Substitutions in an antibody Fv designed against an Acinetobacter response regulator

The target was a response regulator transcription factor from Acinetobacter, possibly a single domain of it.

Target sequence: MIGSSGLEALSKREIQILEKLSRGCTDAEISESIFLSINTVKWHLRKIYNKLQVRSRMEAMNEAKKQGLIE

Starting Fv, with heavy (HC) and light (LC) chains each numbered sequentially: VH: QVQLVQSGAEVKKPGASVKVSCKGSGYTFTKNNMHWVRQAPGQRLEWIGEINPRSATAKYNQKFKGRVTLTVDISASTAYMELSSLRSEDTAVYYCARLLWEDGAPFLDIWGQGTLVTVSS VL: DVVMTQSPLSLPVTPGEPASISCRSSQSLLGDNDVNYLNWYLQKPGQSPQLLIYGASNRASGVPDRFSGSGSGTDFTLKISRVEAEDVGVYYCMQNAQSPITFGQGTKVEIK

The two are predicted to dock like this:
């Protein structure tokens, strides 16, 4: 389940980025694949980490798997 | 008007245990992890651990060698810290603090008033 | 553990004058999202710590604009542009990049 009661849910774009992270994509690869600048990708990462309450991409992938947001 | 209100001061003998409570109000208790931090007289702040109130999962500072247990009672909007096998060097003010996230940065935004635990023979 | 080192440890100031506190970490606090996991707290005498700065440079709600934070990676600075009497207390930097969370030794700011 995305977050728990009262937490902001991940957007469709944020889930896309998480899926790319889980496949081992770099920020540059994500930037190219979804047509965003690297700075915009970083901005999305900050929002994702905010919502998942994590500090790194490894923690984000682990938390997203735990919540069933990615495989 | 977010508040964290802690239980009162305690005096304990070495070898005993203490359980400090921290009641949250003014926010949805399950939205934020609760952290515990202590400060011995004249010393720097020392992190004890944190608990996720949704999963009841805790992380601990290994310096306490398994002497700390963090728990929550969601229905009472209360977090608890239990420290066992007390030693004189455990004499400190114990704080609970709420973890908030903004722009990807985590920080302890609201702190309880502190609970003095004195361990003396 | 990430070691946090503050300087100076004691900072006597004259009201109206600027003050500057340095914090250095033994490891980079810059995350892969370009966030610096560095916070500044003020503990006034007899009180709980209160947040001043998060993410190295963002003022917390209600904190006067005379407080500013800067730095990245391992070197961080808290500045007070004009110290006021209510600014006395012990200032701590805190890293939240790695477990365990660690604090600096504190910088005691007092009126001389």
């Amino acid at each position: 389940m995305i977050g728990s009661s009262g937490l902001e849910a991940l957007s469709k774009r944020e889930i896309q980025i998480l899926e790319k992270l889980s496949r081992g994509c770099t920020d540059a690869e994500i930037s190219e694949s979804i047509f965003l600048s690297i700075n915009t990708v970083k901005w999305h990462l900050r929002k994702i980490y905010n919502k998942l309450q994590v500090r790194s991409r490894m923690e984000a992938m682990n938390e997203a798997k735990k919540q069933g947001l990615i495989e | 008007q977010v508040q964290l209100v802690q239980s009162g001061a305690e005096v304990k003998k070495p070898g005993a245990s203490v359980k400090v409570s921290c009641k949250g109000s003014g926010y949805t208790f399950t939205k934020n992890n609760m952290h515990w931090v202590r400060q011995a007289p004249g010393q720097r702040l020392e992190w004890i651990g944190e608990i996720n109130p949704r999963s009841a999962t805790a992380k601990y500072n290994q310096k306490f060698k398994g002497r700390v247990t963090l728990t929550v009672d969601i229905s009472a909007s209360t977090a608890y810290m239990e420290l066992s096998s007390l030693r004189s060097e455990d004499t400190a003010v114990y704080y609970c603090a709420r973890l908030l996230w903004e722009d990807g940065a985590p920080f302890l935004d609201i702190w309880g008033q502190g609970t003095l635990v004195t361990v003396s023979s | 553990d990430v070691v946090m080192t503050q300087s100076p440890l004691s900072l006597p100031v004259t009201p109206g004058e600027p003050a500057s506190i340095s914090c250095r970490s033994s490891q980079s606090l810059l995350g892969d999202n370009d966030v610096n996991y560095l916070n500044w707290y003020l503990q006034k005498p007899g009180q709980s710590p209160q947040l001043l700065i998060y993410g190295a440079s963002n003022r917390a709600s209600g904190v006067p604009d005379r407080f500013s934070g800067s730095g990245s990676g391992t070197d961080f600075t808290l500045k007070i542009s004009r110290v006021e009497a209510e600014d006395v207390g012990v200032y701590y930097c805190m890293q939240n990049a790695q477990s365990p969370i660690t604090f600096g030794q504190g910088t005691k700011v007092e009126i001389k």

All structures and binding outcomes described here were computational predictions, and none was measured.

The first mutant carried HC K31N in CDR-H1, where the lysine rested against target G6 and made a backbone hydrogen bond to target Q53. The substitution was predicted to impair binding, so the starting design remained the current lead. The asparagine only grazed target S4 to L7 and Q53, suggesting that lysine's length or positive charge suited these loops better.

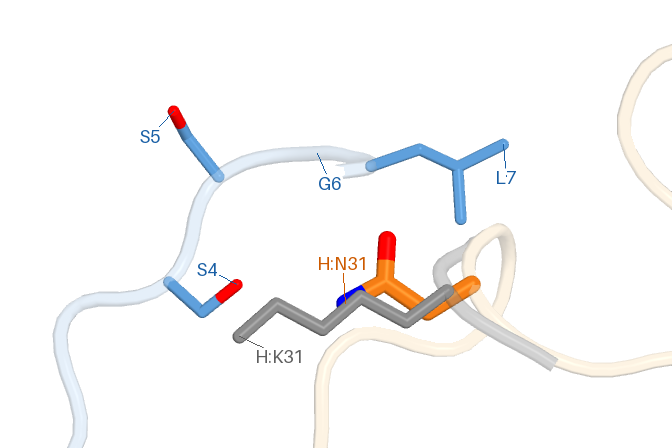
HC K31N is shown beside target S4 to L7, with the old side chain gray, the new one orange and target residues blue. Dashes in these pictures mark polar contacts in a single prediction; some don't hold up in repeat predictions, and the text doesn't count them.

LC D32I replaced a CDR-L1 aspartate that packed against target Y49 and R57 and hydrogen-bonded to Y49, to the R57 backbone and, through its own backbone, to target K42. This mutant was expected to be a much weaker binder. It could not be placed reliably on the target, perhaps because isoleucine cannot accept the side-chain hydrogen bonds that anchored the aspartate.

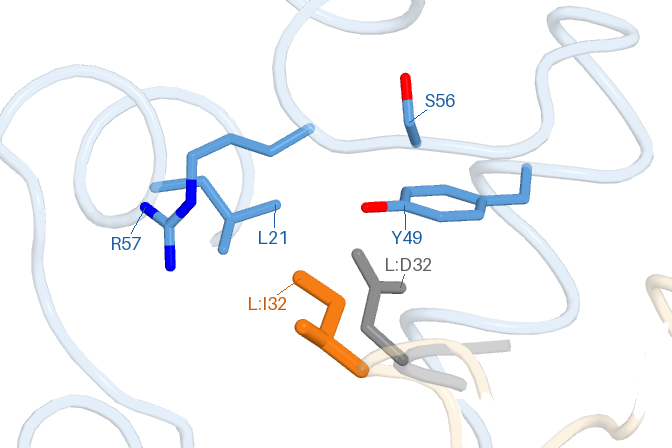
LC D32I is shown with target L21, Y49, S56 and R57.

LC D32Y changed the same aspartate and was paired with LC Y37D, at a CDR-L1 tyrosine that lay against target R55 and hydrogen-bonded to its backbone. Together they were predicted to impair binding severely. No dependable pose emerged. A bulky ring at LC 32 and the loss of one at LC 37 could each have contributed.

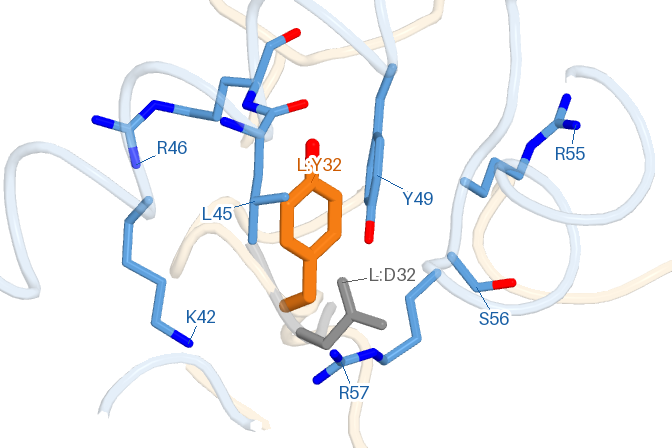
LC D32Y is overlaid on the earlier design's pose, near target K42, Y49, R55 and R57.

The next mutant combined HC A58P, at a CDR-H2 position without stable target contact, and HC P106S, at a CDR-H3 proline that packed against target R55. Weaker binding was expected. Neither new residue engaged the target steadily, HC D103 lost its backbone hydrogen bond to target N50, and HC K59 came near the similarly charged target R55. Lost proline packing was a plausible cause, although the substitutions were not tested separately.

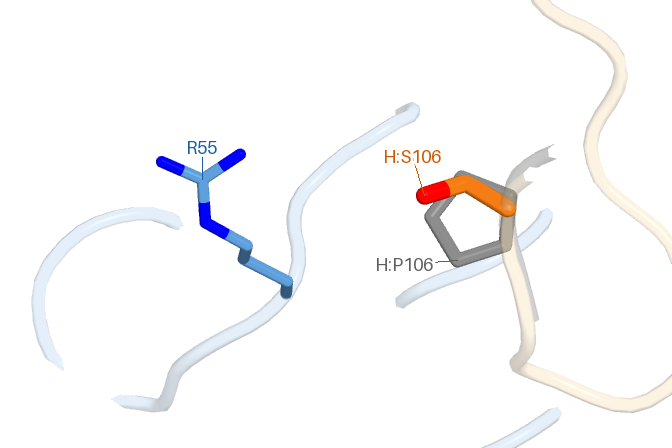
HC P106S is shown with target R55.

HC T30R placed a long, basic side chain at a CDR-H1 position that had no persistent contact with the target. Predicted binding was essentially unchanged, and the substitution was not kept. The arginine likewise found no lasting partner, while HC R54 gained packing and a hydrogen bond with target S5 to no evident benefit.

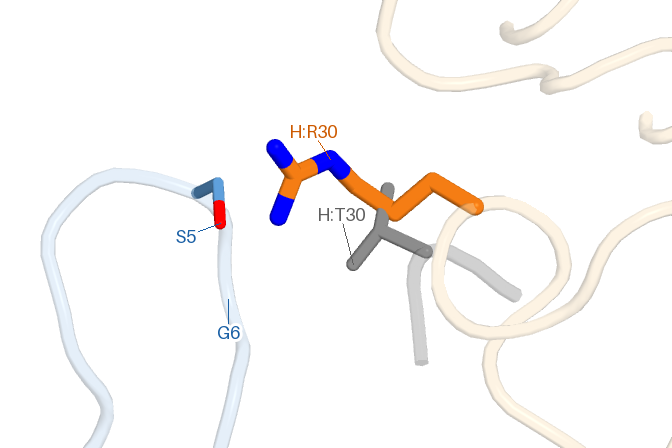
HC T30R is shown with target S5 and G6.

HC N33P, at a CDR-H1 residue that only brushed target Q53, was tested with LC Y37L, at the tyrosine that held target R55. The pair was predicted to impair binding. The proline remained marginal, the leucine scarcely reached R55, and HC E102 lost its backbone hydrogen bond to target N50. Removal of the tyrosine's ring and hydroxyl probably mattered, but the proline may also have distorted its loop.

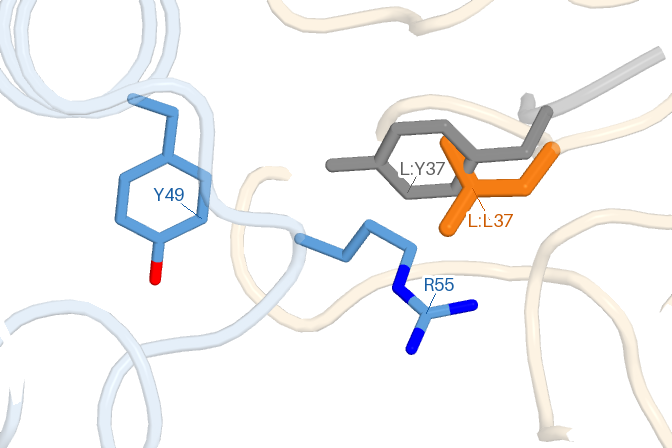
LC Y37L is shown with target Y49 and R55.

HC D103N neutralized a CDR-H3 aspartate whose backbone hydrogen-bonded to target N50. The mutant was expected to bind about as well as the current lead, which was retained. The bond persisted, as would suit an interaction that did not involve the side chain.

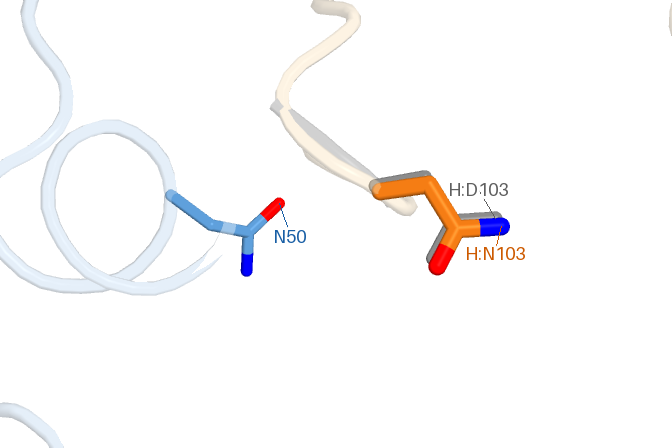
HC D103N is shown with target N50.

HC D103N was then combined with HC K31D, which reversed the charge of the lysine contacting target G6 and Q53. This combination was expected to be a weaker binder. Both positions kept their contacts, which therefore did not explain the result. Because HC D103N alone had been neutral, HC K31D was the likelier cause, and it shared with HC K31N the loss of a long, positive side chain.

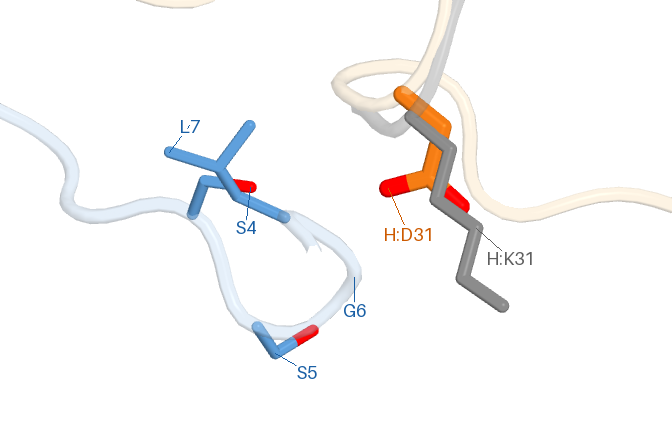
HC K31D is shown with target S4, S5, G6 and L7.

HC W101F reduced the size of a CDR-H3 aromatic residue that packed against target N50, Q53, V54 and R55. It was predicted to improve binding, and this mutant became the current lead. The pose shifted, with the phenylalanine lying against target Y49, N50, Q53 and V54. HC N33 now packed on Q53 and hydrogen-bonded with it, whereas the backbone bonds from HC K31 to Q53 and from HC E102 and D103 to N50 disappeared. The smaller ring may have let the Fv settle into a fit that outweighed those losses.

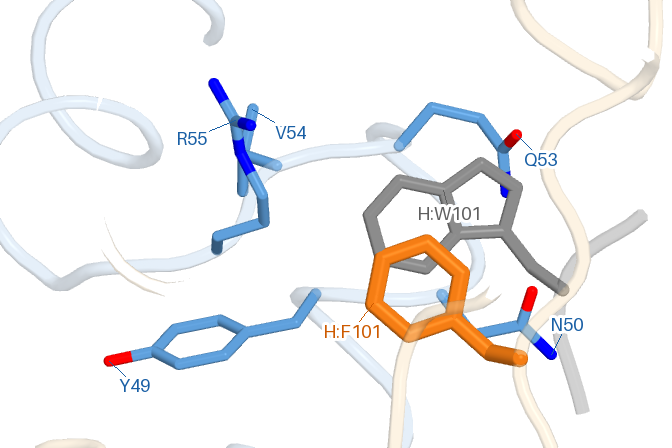
HC W101F is shown with target Y49, N50, Q53, V54 and R55.

On this background, HC F101D replaced the newly packed ring, and LC N96D altered a CDR-L3 asparagine that hydrogen-bonded to target R55. A far weaker binder was expected. The complex could not be modelled with confidence. An acid near R55 might seem complementary, but any such benefit was possibly overwhelmed by putting a small, charged group at the aromatic's site.

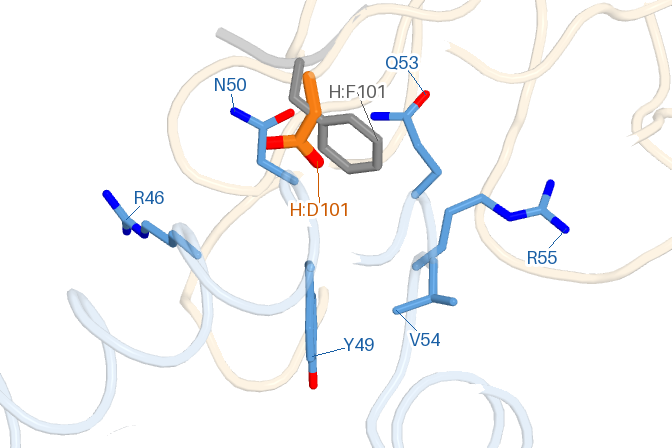
HC F101D is overlaid on the earlier design's pose, near target Y49, N50, Q53 and V54.

Another mutant joined HC G104D, at a CDR-H3 glycine in faint contact with target R46, to LC N33E, at a CDR-L1 asparagine that packed on target Y49 and made a backbone hydrogen bond to R46. These substitutions were predicted to impair binding greatly. No reliable pose was available to show why. Lost glycine flexibility or repulsion within two already acidic loops might have been responsible.

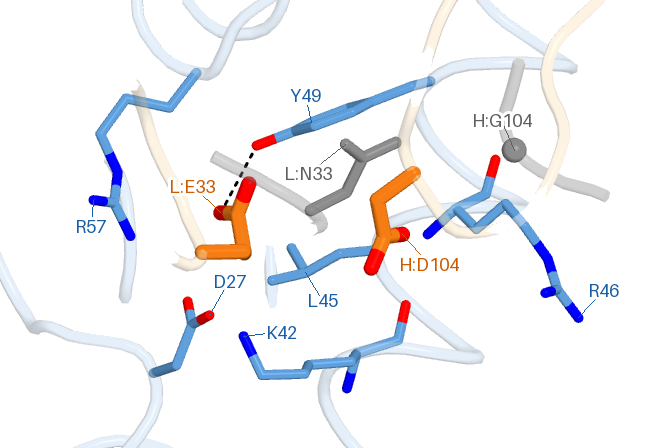
LC N33E and HC G104D are shown with target D27, K42, L45, R46, Y49 and R57.

HC D103N was tried again in the lead carrying HC F101, where the aspartate merely skimmed target R46. No appreciable change in binding was predicted, and the current lead stood. The asparagine was equally peripheral, again suggesting that this charge contributed little.

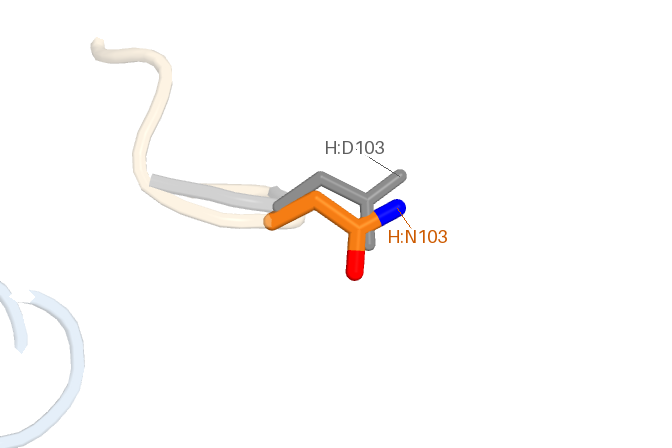
HC D103N is shown with no target residue close enough to be drawn.

HC A56G, at a CDR-H2 position lacking steady contact, accompanied HC F101W, which restored tryptophan where phenylalanine met target Y49, N50, Q53 and V54. The mutant was expected to bind more weakly than the current lead. The pose shifted and the ring traded Y49 for target R55. HC K31 and LC N96 regained backbone bonds to Q53 and R55, respectively, but HC N33 lost its hold on Q53. This largely mirrored HC W101F, pointing to the tryptophan as the probable cause.

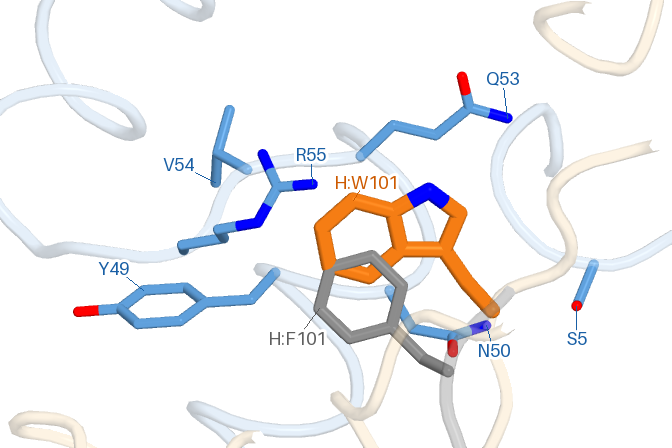
HC F101W is shown with target S5, Y49, N50, Q53, V54 and R55.

LC N33T introduced a branched side chain in place of the asparagine that contacted target R46 and Y49. Binding was predicted to improve, and the substitution joined HC W101F in the current lead. The threonine preserved the backbone hydrogen bond to R46 and packed against target L45, R46 and Y49. Its methyl group probably suited the nonpolar parts of this helix face better than an amide did.

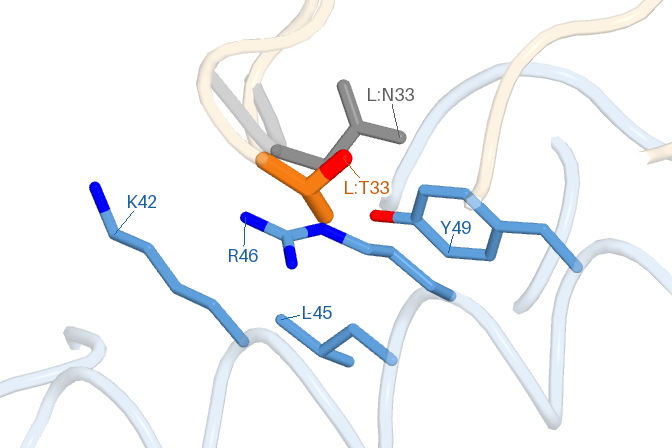
LC N33T is shown with target K42, L45, R46 and Y49.

HC T30P, at a CDR-H1 threonine that lightly touched target L7, was paired with HC A58T, at a CDR-H2 alanine with no stable contact. This mutant was expected to be a stronger binder and became the current lead. The proline only grazed target I2 and L7, and the new threonine made no steady contact. Elsewhere, HC N52 gained a hydrogen bond to the target L52 backbone, and HC S55 and T57 gained bonds to target E63, while LC S99 lost its bond to target R55. The benefit thus seemed indirect, perhaps through the positioning of CDR-H2, and could not be assigned to either substitution.

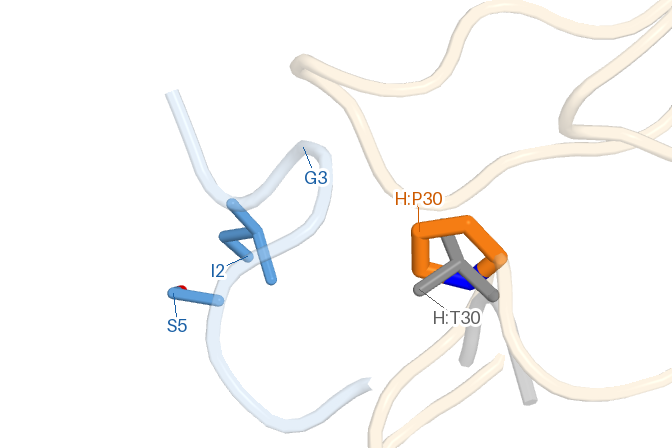
HC T30P is shown with target I2, G3 and S5.

The best design overall carried HC T30P, HC A58T, HC W101F and LC N33T. Its interface was modelled with confidence, and it was expected to be a much stronger binder than the starting Fv.

Final sequence: VH: QVQLVQSGAEVKKPGASVKVSCKGSGYTFPKNNMHWVRQAPGQRLEWIGEINPRSATTKYNQKFKGRVTLTVDISASTAYMELSSLRSEDTAVYYCARLLFEDGAPFLDIWGQGTLVTVSS VL: DVVMTQSPLSLPVTPGEPASISCRSSQSLLGDTDVNYLNWYLQKPGQSPQLLIYGASNRASGVPDRFSGSGSGTDFTLKISRVEAEDVGVYYCMQNAQSPITFGQGTKVEIK

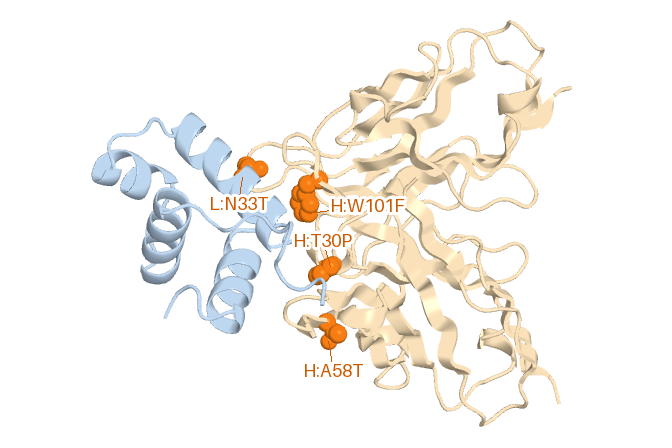
The final complex is shown with the target pale blue, the binder pale orange and side chains that differ from the start as orange spheres.

Overall, the predictions favored a binder that gripped the target from K42 to R57 with closely fitting side chains. They preferred phenylalanine over tryptophan at HC 101, against target Y49, N50 and Q53, with HC N33 hydrogen-bonding to Q53. In CDR-L1 they favored aspartate at LC 32 for target Y49 and R57, threonine at LC 33 for the helix face, and probably tyrosine at LC 37, which joined HC P106 and LC N96 around target R55. Lysine was preferred at HC 31, at least in the starting pose. The final model also contained CDR-H2 hydrogen bonds to target E63 and salt bridges from LC D34, HC E50 and HC K59 to target K42, R55 and E59, respectively, although none was tested directly.

The predictions argued against isoleucine at LC 32 and, from paired substitutions only, against tyrosine there or removal of the rings beside target R55. They also disfavored adding acids simply because this surface was basic: every mutant with a new acidic residue was expected to bind more weakly, although each carried a second substitution.